The target is acetolactate synthase from Jannaschia.

Target sequence: MIRVAALLLAVATPVVAQETIPSGQALVLWEVMWERIEGGGTQAVLRFIAPGVAREGGTVGPEAALTDLDWLCATHAVPLSRLPAARADSVVITMMDRPVPRGVTDPDATQYFGLYTIENGECSPEDY

Starting nanobody, numbered sequentially along the chain: EVQLVESGGGLVQAGGSLRLSCVASGINASTNYMAWYRQPPGNERDWVATIVANQPLYADSVKGRFTVSRDNAKNTLYLQMNSLEPEDTATYYCWDLLNDIWGQGTLVTVSS

Folding the sequences together gives this model.
Amino acid sequence: MIRVAALLLAVATPVVAQETIPSGQALVLWEVMWERIEGGGTQAVLRFIAPGVAREGGTVGPEAALTDLDWLCATHAVPLSRLPAARADSVVITMMDRPVPRGVTDPDATQYFGLYTIENGECSPEDY
Amino acid sequence: EVQLVESGGGLVQAGGSLRLSCVASGINASTNYMAWYRQPPGNERDWVATIVANQPLYADSVKGRFTVSRDNAKNTLYLQMNSLEPEDTATYYCWDLLNDIWGQGTLVTVSS
């Protein structure tokens, strides 16, 4: 009489501790801009092209994309924020399967966003 | 592993110009997230210029005199330095933000 199959659920590793992007996807920083926030202050916007998040032909799903955004904040936004001319009060990181102009909705494109603040060299995700 | 090699330093008179190059090589080498720093004699390294994606950024002390640019086909970052002043005398380094790698530096000496 045969028993038992143990079902192991893999838990995603902490994204901040890894030296490579968690999903393994290729991506390119396509555009960076600084925008004035209502009420005074500056927001840095880092916009990546990541073909892997495409709805068709992509290999990176929503959960992995969100984990990748946290990693990009720690590895790209934090070092950038240490440059005096690049200081910002908050950071938006965008991941798009194709170029989409800032502020445009494109129903054919896949986009993921993360909003962060950086305090003491650490990214803190912001609620909406 | 990424390696960075700076070149183009030398002795120049005040008011003159120099063009520095930083060649990136190795696996994952890229010029998309690179910066120029300089270390004046006896001082800490100071940020000079960065190019990130499509956006050049400059320290106030070099705006209008220095221009950062890149040639992605050659994995090369450039710093065009015009209207040089004795205070620009320093060892100039390039830095790869993503890999946290520095070059060995190139000396620029500006005589009066």

All structures and binding outcomes here are computed by a model rather than measured.

## Variant 1: T50V

Problem: If T50V were the only difference from the starting design, would predicted binding remain the same?

Solution: Yes, roughly. In CDR2, threonine and valine both rest against the target's L83. They are similar in shape, so the hydroxyl seems dispensable here. The starting design remains the incumbent, the best so far.

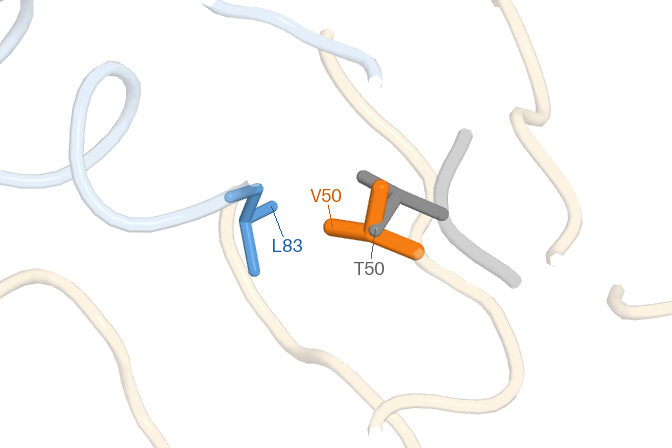
T50V beside target L83, with the old side chain gray, the new one orange and target residues blue. Dashes in these pictures mark polar contacts in a single prediction; only those that persist from model to model count as bonds in the text.

## Variant 2: L97M

Problem: Is binding lost with L97M, in CDR3?

Solution: No, it's predicted to be preserved. Leucine touches the target's helix at P79, and the longer methionine also reaches L80. The pose shifts, bringing binder W95 against target R82, but the extra contact earns no clear advantage. The incumbent stays.

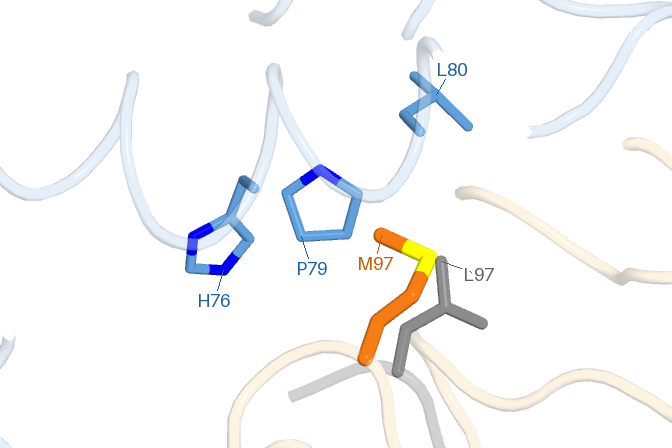
L97M with target H76, P79 and L80.

## Variant 3: L57Y and L98D

Problem: Would L57Y with L98D tighten or loosen the grip on the target?

Solution: Loosen it greatly, the model predicts. The original leucines lie against target W34 and H76, respectively, and the variant cannot be placed reliably. A bulky ring at 57 or a carboxylate at 98 could be responsible. Neither is kept.

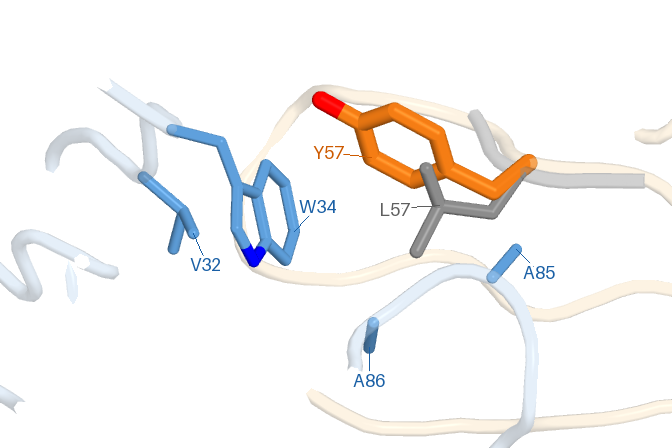
L57Y, overlaid on the earlier pose, near target V32, W34, A85 and A86.

## Variant 4: V52F, L57R and L98T

Problem: What happens to affinity when V52F, L57R and L98T are introduced?

Solution: Predicted affinity falls sharply. In the incumbent, V52 grazes target L29, V32 and L80, while the leucines meet W34 and H76. The variant has no dependable pose. Phenylalanine may crowd that hydrophobic patch, though any of the changes could contribute. All are dropped.

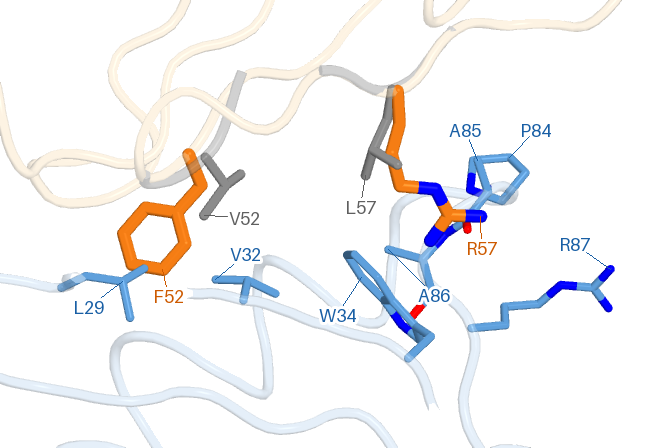
V52F and L57R, overlaid on the earlier pose, near target L29, V32, W34 and P84 to R87.

## Variant 5: T50S and Y58F

Problem: Do T50S and Y58F make this a better binder?

Solution: No, it's predicted to be no different. Serine only brushes target L83, and position 58 loses its faint touch on A85. Meanwhile, target R82 gains contact with binder W95 and a salt bridge to binder D100, perhaps compensating. The incumbent stands.

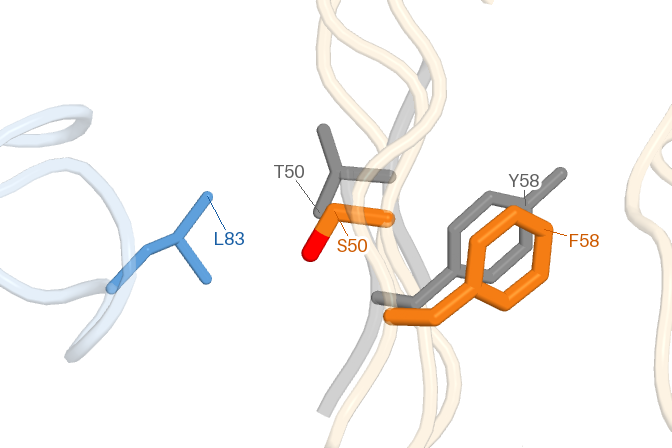
The T50S and Y58F variant near target L83.

## Variant 6: A53Y

Problem: Does A53Y, in CDR2, reduce binding to the target?

Solution: Yes, predicted binding drops steeply. Alanine sits against L29 on a target strand, whereas tyrosine leaves the model unsure of the pose. The large, rigid ring probably cannot fit along that strand. Alanine stays.

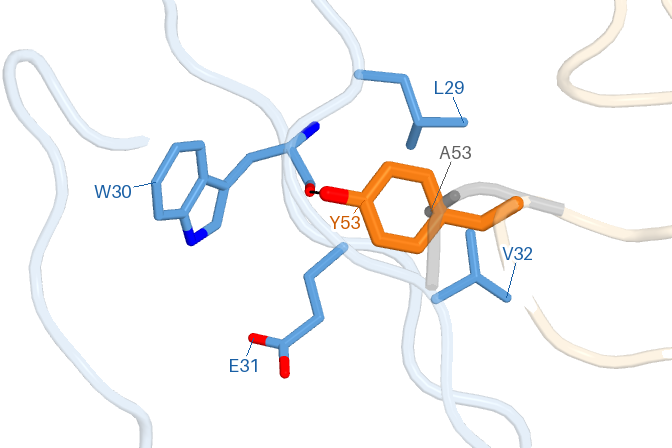
A53Y beside target L29, W30, E31 and V32.

## Variant 7: V52I and L98P

Problem: If V52I and L98P were the only differences from the incumbent, would binding remain the same?

Solution: No, it's expected to decrease. V52 lightly touches target L29, V32 and L80, and L98 leans on H76; the variant's placement is uncertain. Isoleucine adds bulk and proline restricts the CDR3 backbone, so either might interfere. Both are discarded.

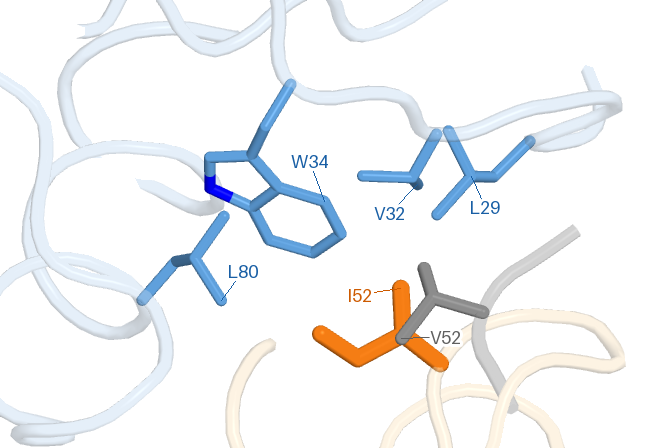
V52I among target L29, V32, W34 and L80.

## Variant 8: N32S

Problem: Is binding lost with N32S, in CDR1?

Solution: No, it's preserved in the prediction. The asparagine only skims target V28, and serine makes no consistent contact. Although the pose moves, that marginal touch appears to matter little. The incumbent is unchanged.

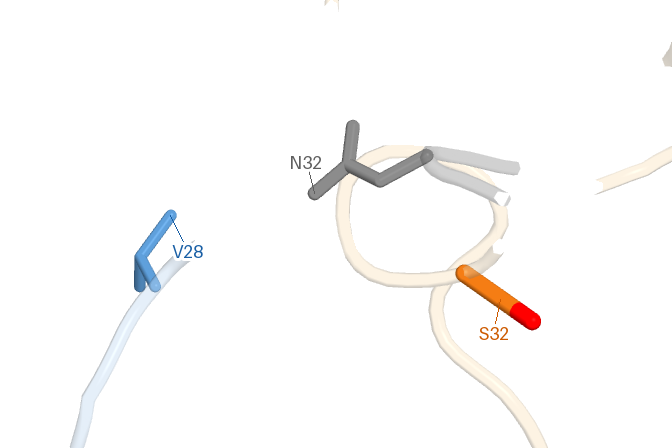
N32S near target V28.

## Variant 9: Y33F, N54D and L57A

Problem: Would Y33F, N54D and L57A together tighten or loosen the grip?

Solution: Loosen it, by the model's estimate. Binder Y33 spans target L29 and H76, N54 brushes W30, and L57 meets W34. No trustworthy pose emerges after the changes. Losing a hydroxyl, adding a charge and trimming a hydrophobic contact are all possible causes. None is kept.

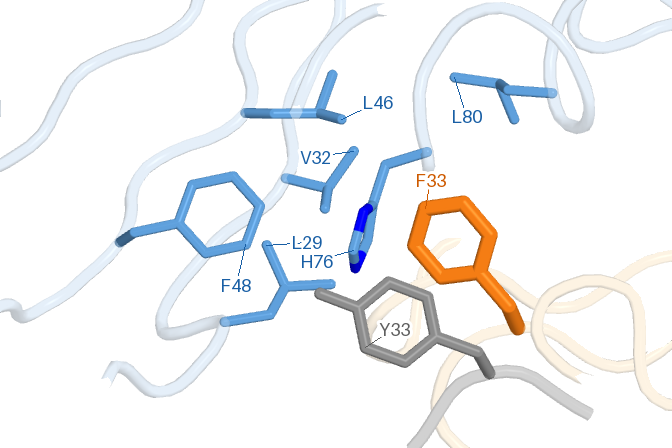
Y33F with target L29, V32, L46, F48, H76 and L80.

## Variant 10: A53K, Q55I and Y58V

Problem: What happens to affinity when A53K, Q55I and Y58V enter CDR2?

Solution: Computed affinity plunges. A53 rests on target L29, while Q55 and Y58 just reach V32 and A85. The model cannot settle on a pose for the variant. Lysine's charge may suit L29 poorly, but its effect is not isolated. The incumbent remains.

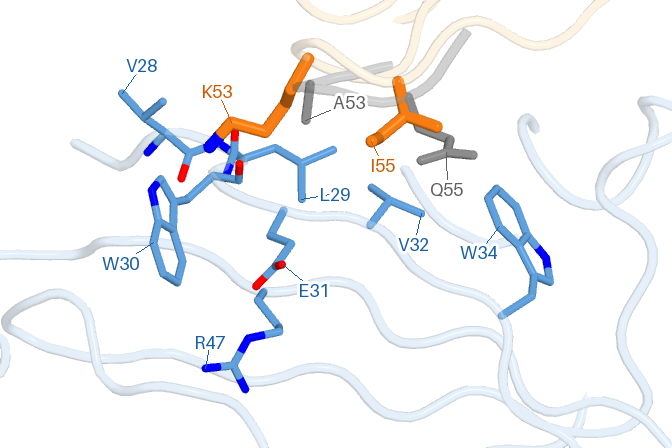
A53K and Q55I, overlaid on the earlier pose, near target V28 to V32, W34 and R47.

## Variant 11: A53L and L98K

Problem: Do A53L and L98K make this a better binder?

Solution: Yes, they are predicted to. Where alanine reached only target L29, leucine covers L29, E31 and V32. Lysine at 98 trades firm contact with H76 for light touches on T75 and H76. Binder Y33 gains a hydrogen bond to H76, V52 gains W34, L57 moves from W34 to A85, and W47 releases P84.

Leucine plausibly fills space along the strand without tyrosine's bulk, though the two changes share the credit. This variant becomes the incumbent.

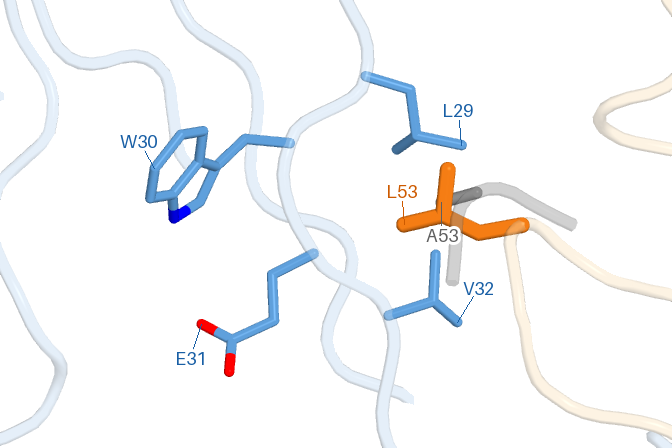
A53L beside target L29, W30, E31 and V32.

## Variant 12: V52N

Problem: Does V52N reduce binding?

Solution: Yes, heavily, according to the model. Valine now nestles among target V32, W34 and L80, and asparagine yields no reliable pose. Its polar amide would probably shed water there without finding hydrogen-bond partners. Valine stays.

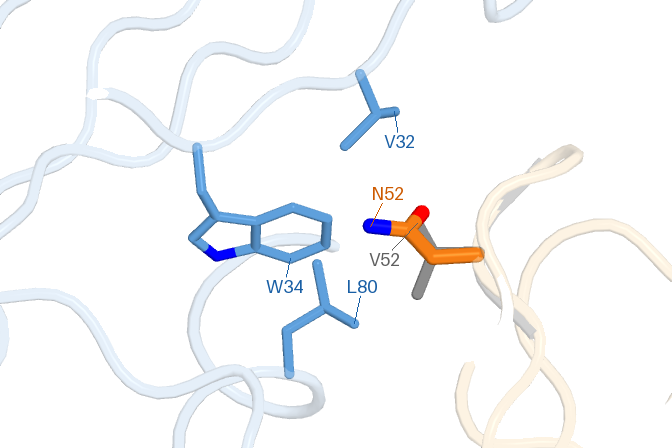
V52N, overlaid on the earlier pose, among target V32, W34 and L80.

## Variant 13: L53G, Q55H and D100N

Problem: If L53G, Q55H and D100N were the only differences from the incumbent, would binding remain the same?

Solution: No, predicted binding decreases. Glycine gives up target E31 and V32 and hardly reaches L29. Histidine keeps glutamine's contact with W34, while position 100 loses a slight touch on R82. The pose shifts, separating binder Y37, V52 and L57 from target L83, W34 and A85, respectively. Removing leucine is a plausible cause, though not isolated. The variant is dropped.

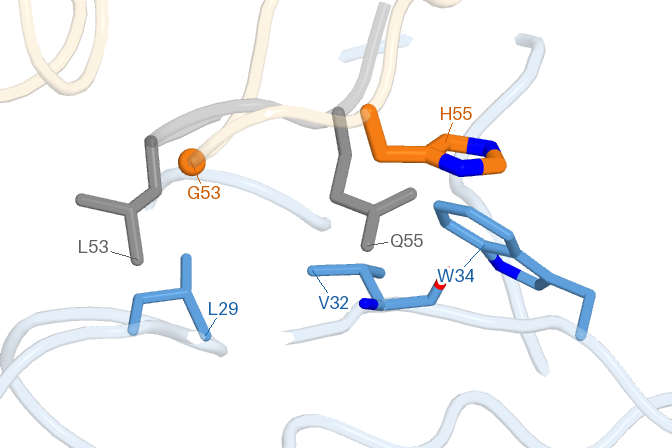
L53G and Q55H near target L29, V32 and W34, with the old binder overlaid on the new pose.

## Variant 14: S30N, L57Q and L97A

Problem: Is binding lost with S30N, L57Q and L97A?

Solution: No, the model predicts a gain. Binder position 30 has no stable target contact before or after, and Q57 keeps target A85 but releases A86. L97 lay against target P79, L80 and L83; alanine meets R82 and L83 and forms a backbone hydrogen bond to R82. Binder Y33 and K98 gain P79 and W47 regains P84, while Y33 loses L29 and Y37 loses L83.

A smaller residue at 97 may let CDR3 approach the helix more closely, although it is not tested alone. All three changes enter the incumbent.

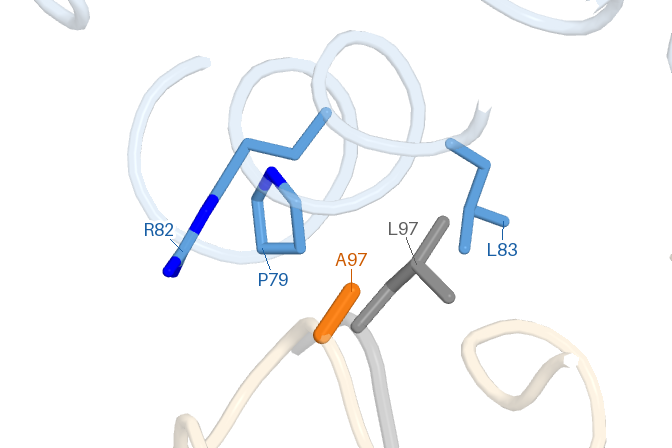
L97A with target P79, R82 and L83, with the old binder overlaid on the new pose.

## Variant 15: L53M and A97W

Problem: Would L53M with A97W tighten or loosen the grip?

Solution: Loosen it severely, in the prediction. L53 covers target L29, E31 and V32, and A97 sits close to R82 and L83. The variant cannot be positioned with confidence. Tryptophan may be too large beside the helix, though methionine could also contribute. Neither is kept.

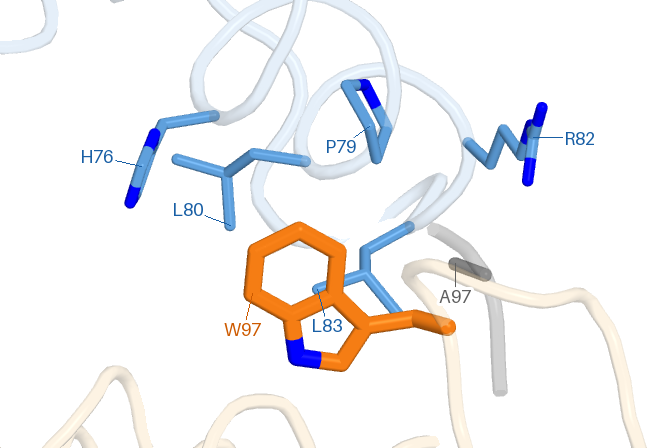
A97W against target H76, P79, L80, R82 and L83.

## Variant 16: V52G

Problem: What happens to affinity when V52G is introduced?

Solution: Modelled affinity falls a long way. Valine's contacts with target V32, W34 and L80 give way to a faint touch on L83. As the pose shifts, binder L53 leaves V32 and Q55 loses a hydrogen bond to that residue's backbone. Valine appears to anchor its CDR2 neighbours, and it stays.

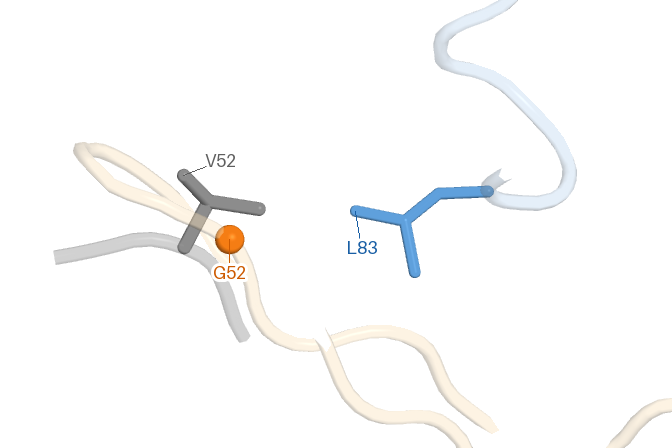
V52G near target L83, with the old binder overlaid on the new pose.

## Variant 17: V52K and W95M

Problem: Do V52K and W95M make this a better binder?

Solution: No, a much worse one is predicted. V52 fits among target V32, W34 and L80, and W95 lies against R82 and L83. The variant's pose is unresolved. Burying lysine's charge would likely be costly, and methionine lacks tryptophan's broad face. Both are rejected.

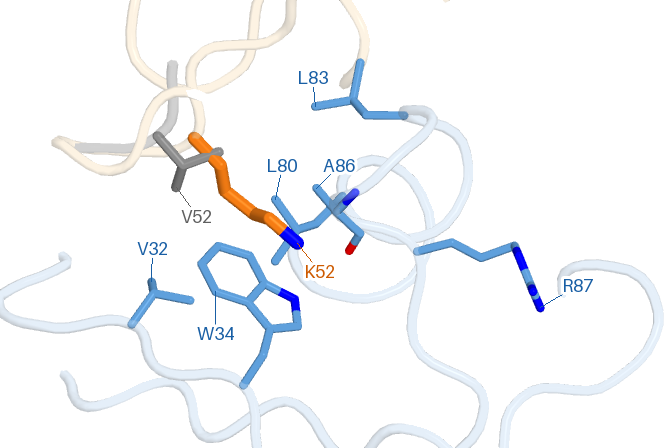
V52K, overlaid on the earlier pose, near target V32, W34, L80, L83, A86 and R87.

## Variant 18: D100N

Problem: Does D100N, alone in CDR3, reduce binding?

Solution: No, it increases predicted binding. Aspartate has no lasting target contact, and asparagine merely grazes R82. Binder N32 and Y33 gain target L29 and Y33 also gains L83, while Y33 leaves P79 and V52 leaves L80. These contacts do not readily explain why removing the charge helps. The change also appears in variant 13, whose other changes may have masked it. This time it is kept.

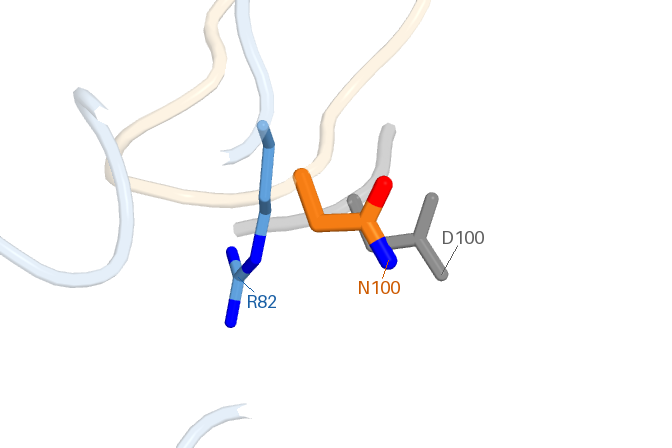
D100N near target R82.

## What the target wants

Variant 18 is the overall best, carrying S30N, A53L, L57Q, L97A, L98K and D100N. It is predicted to bind far better than the start, with a confidently modelled interface.

Final sequence: EVQLVESGGGLVQAGGSLRLSCVASGINANTNYMAWYRQPPGNERDWVATIVLNQPQYADSVKGRFTVSRDNAKNTLYLQMNSLEPEDTATYYCWDAKNNIWGQGTLVTVSS

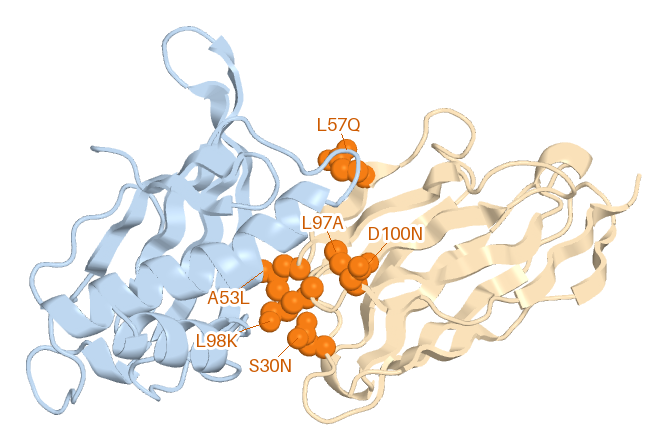
The final complex, with the target pale blue, the binder pale orange and changed side chains as orange spheres.

Along the target's strand, the predictions favor aliphatic side chains in CDR2. Valine at binder 52 meets V32 and W34, and every variant replacing it fares worse. Leucine at 53 covers L29, E31 and V32, with Q55 against W34 nearby.

At the target's helix, the favored design has tyrosine at 33, bridging from L29 to H76, L80 and L83 and hydrogen bonding to H76. In CDR3, W95 lies against R82 and L83, a small A97 makes a backbone hydrogen bond to R82, and K98 meets H76 and P79. Neutral asparagine is preferred to aspartate at 100.

Binder Y37, W47, T50 and Q57 cover the target's loop from L83 to A85. Position 50 tolerated other small side chains in the starting design.

The predictions argue most clearly against asparagine or glycine at 52 and tyrosine at 53, each tested alone. Bulk or charge at 52 and tryptophan at 97 also look risky, though that evidence comes from combined changes.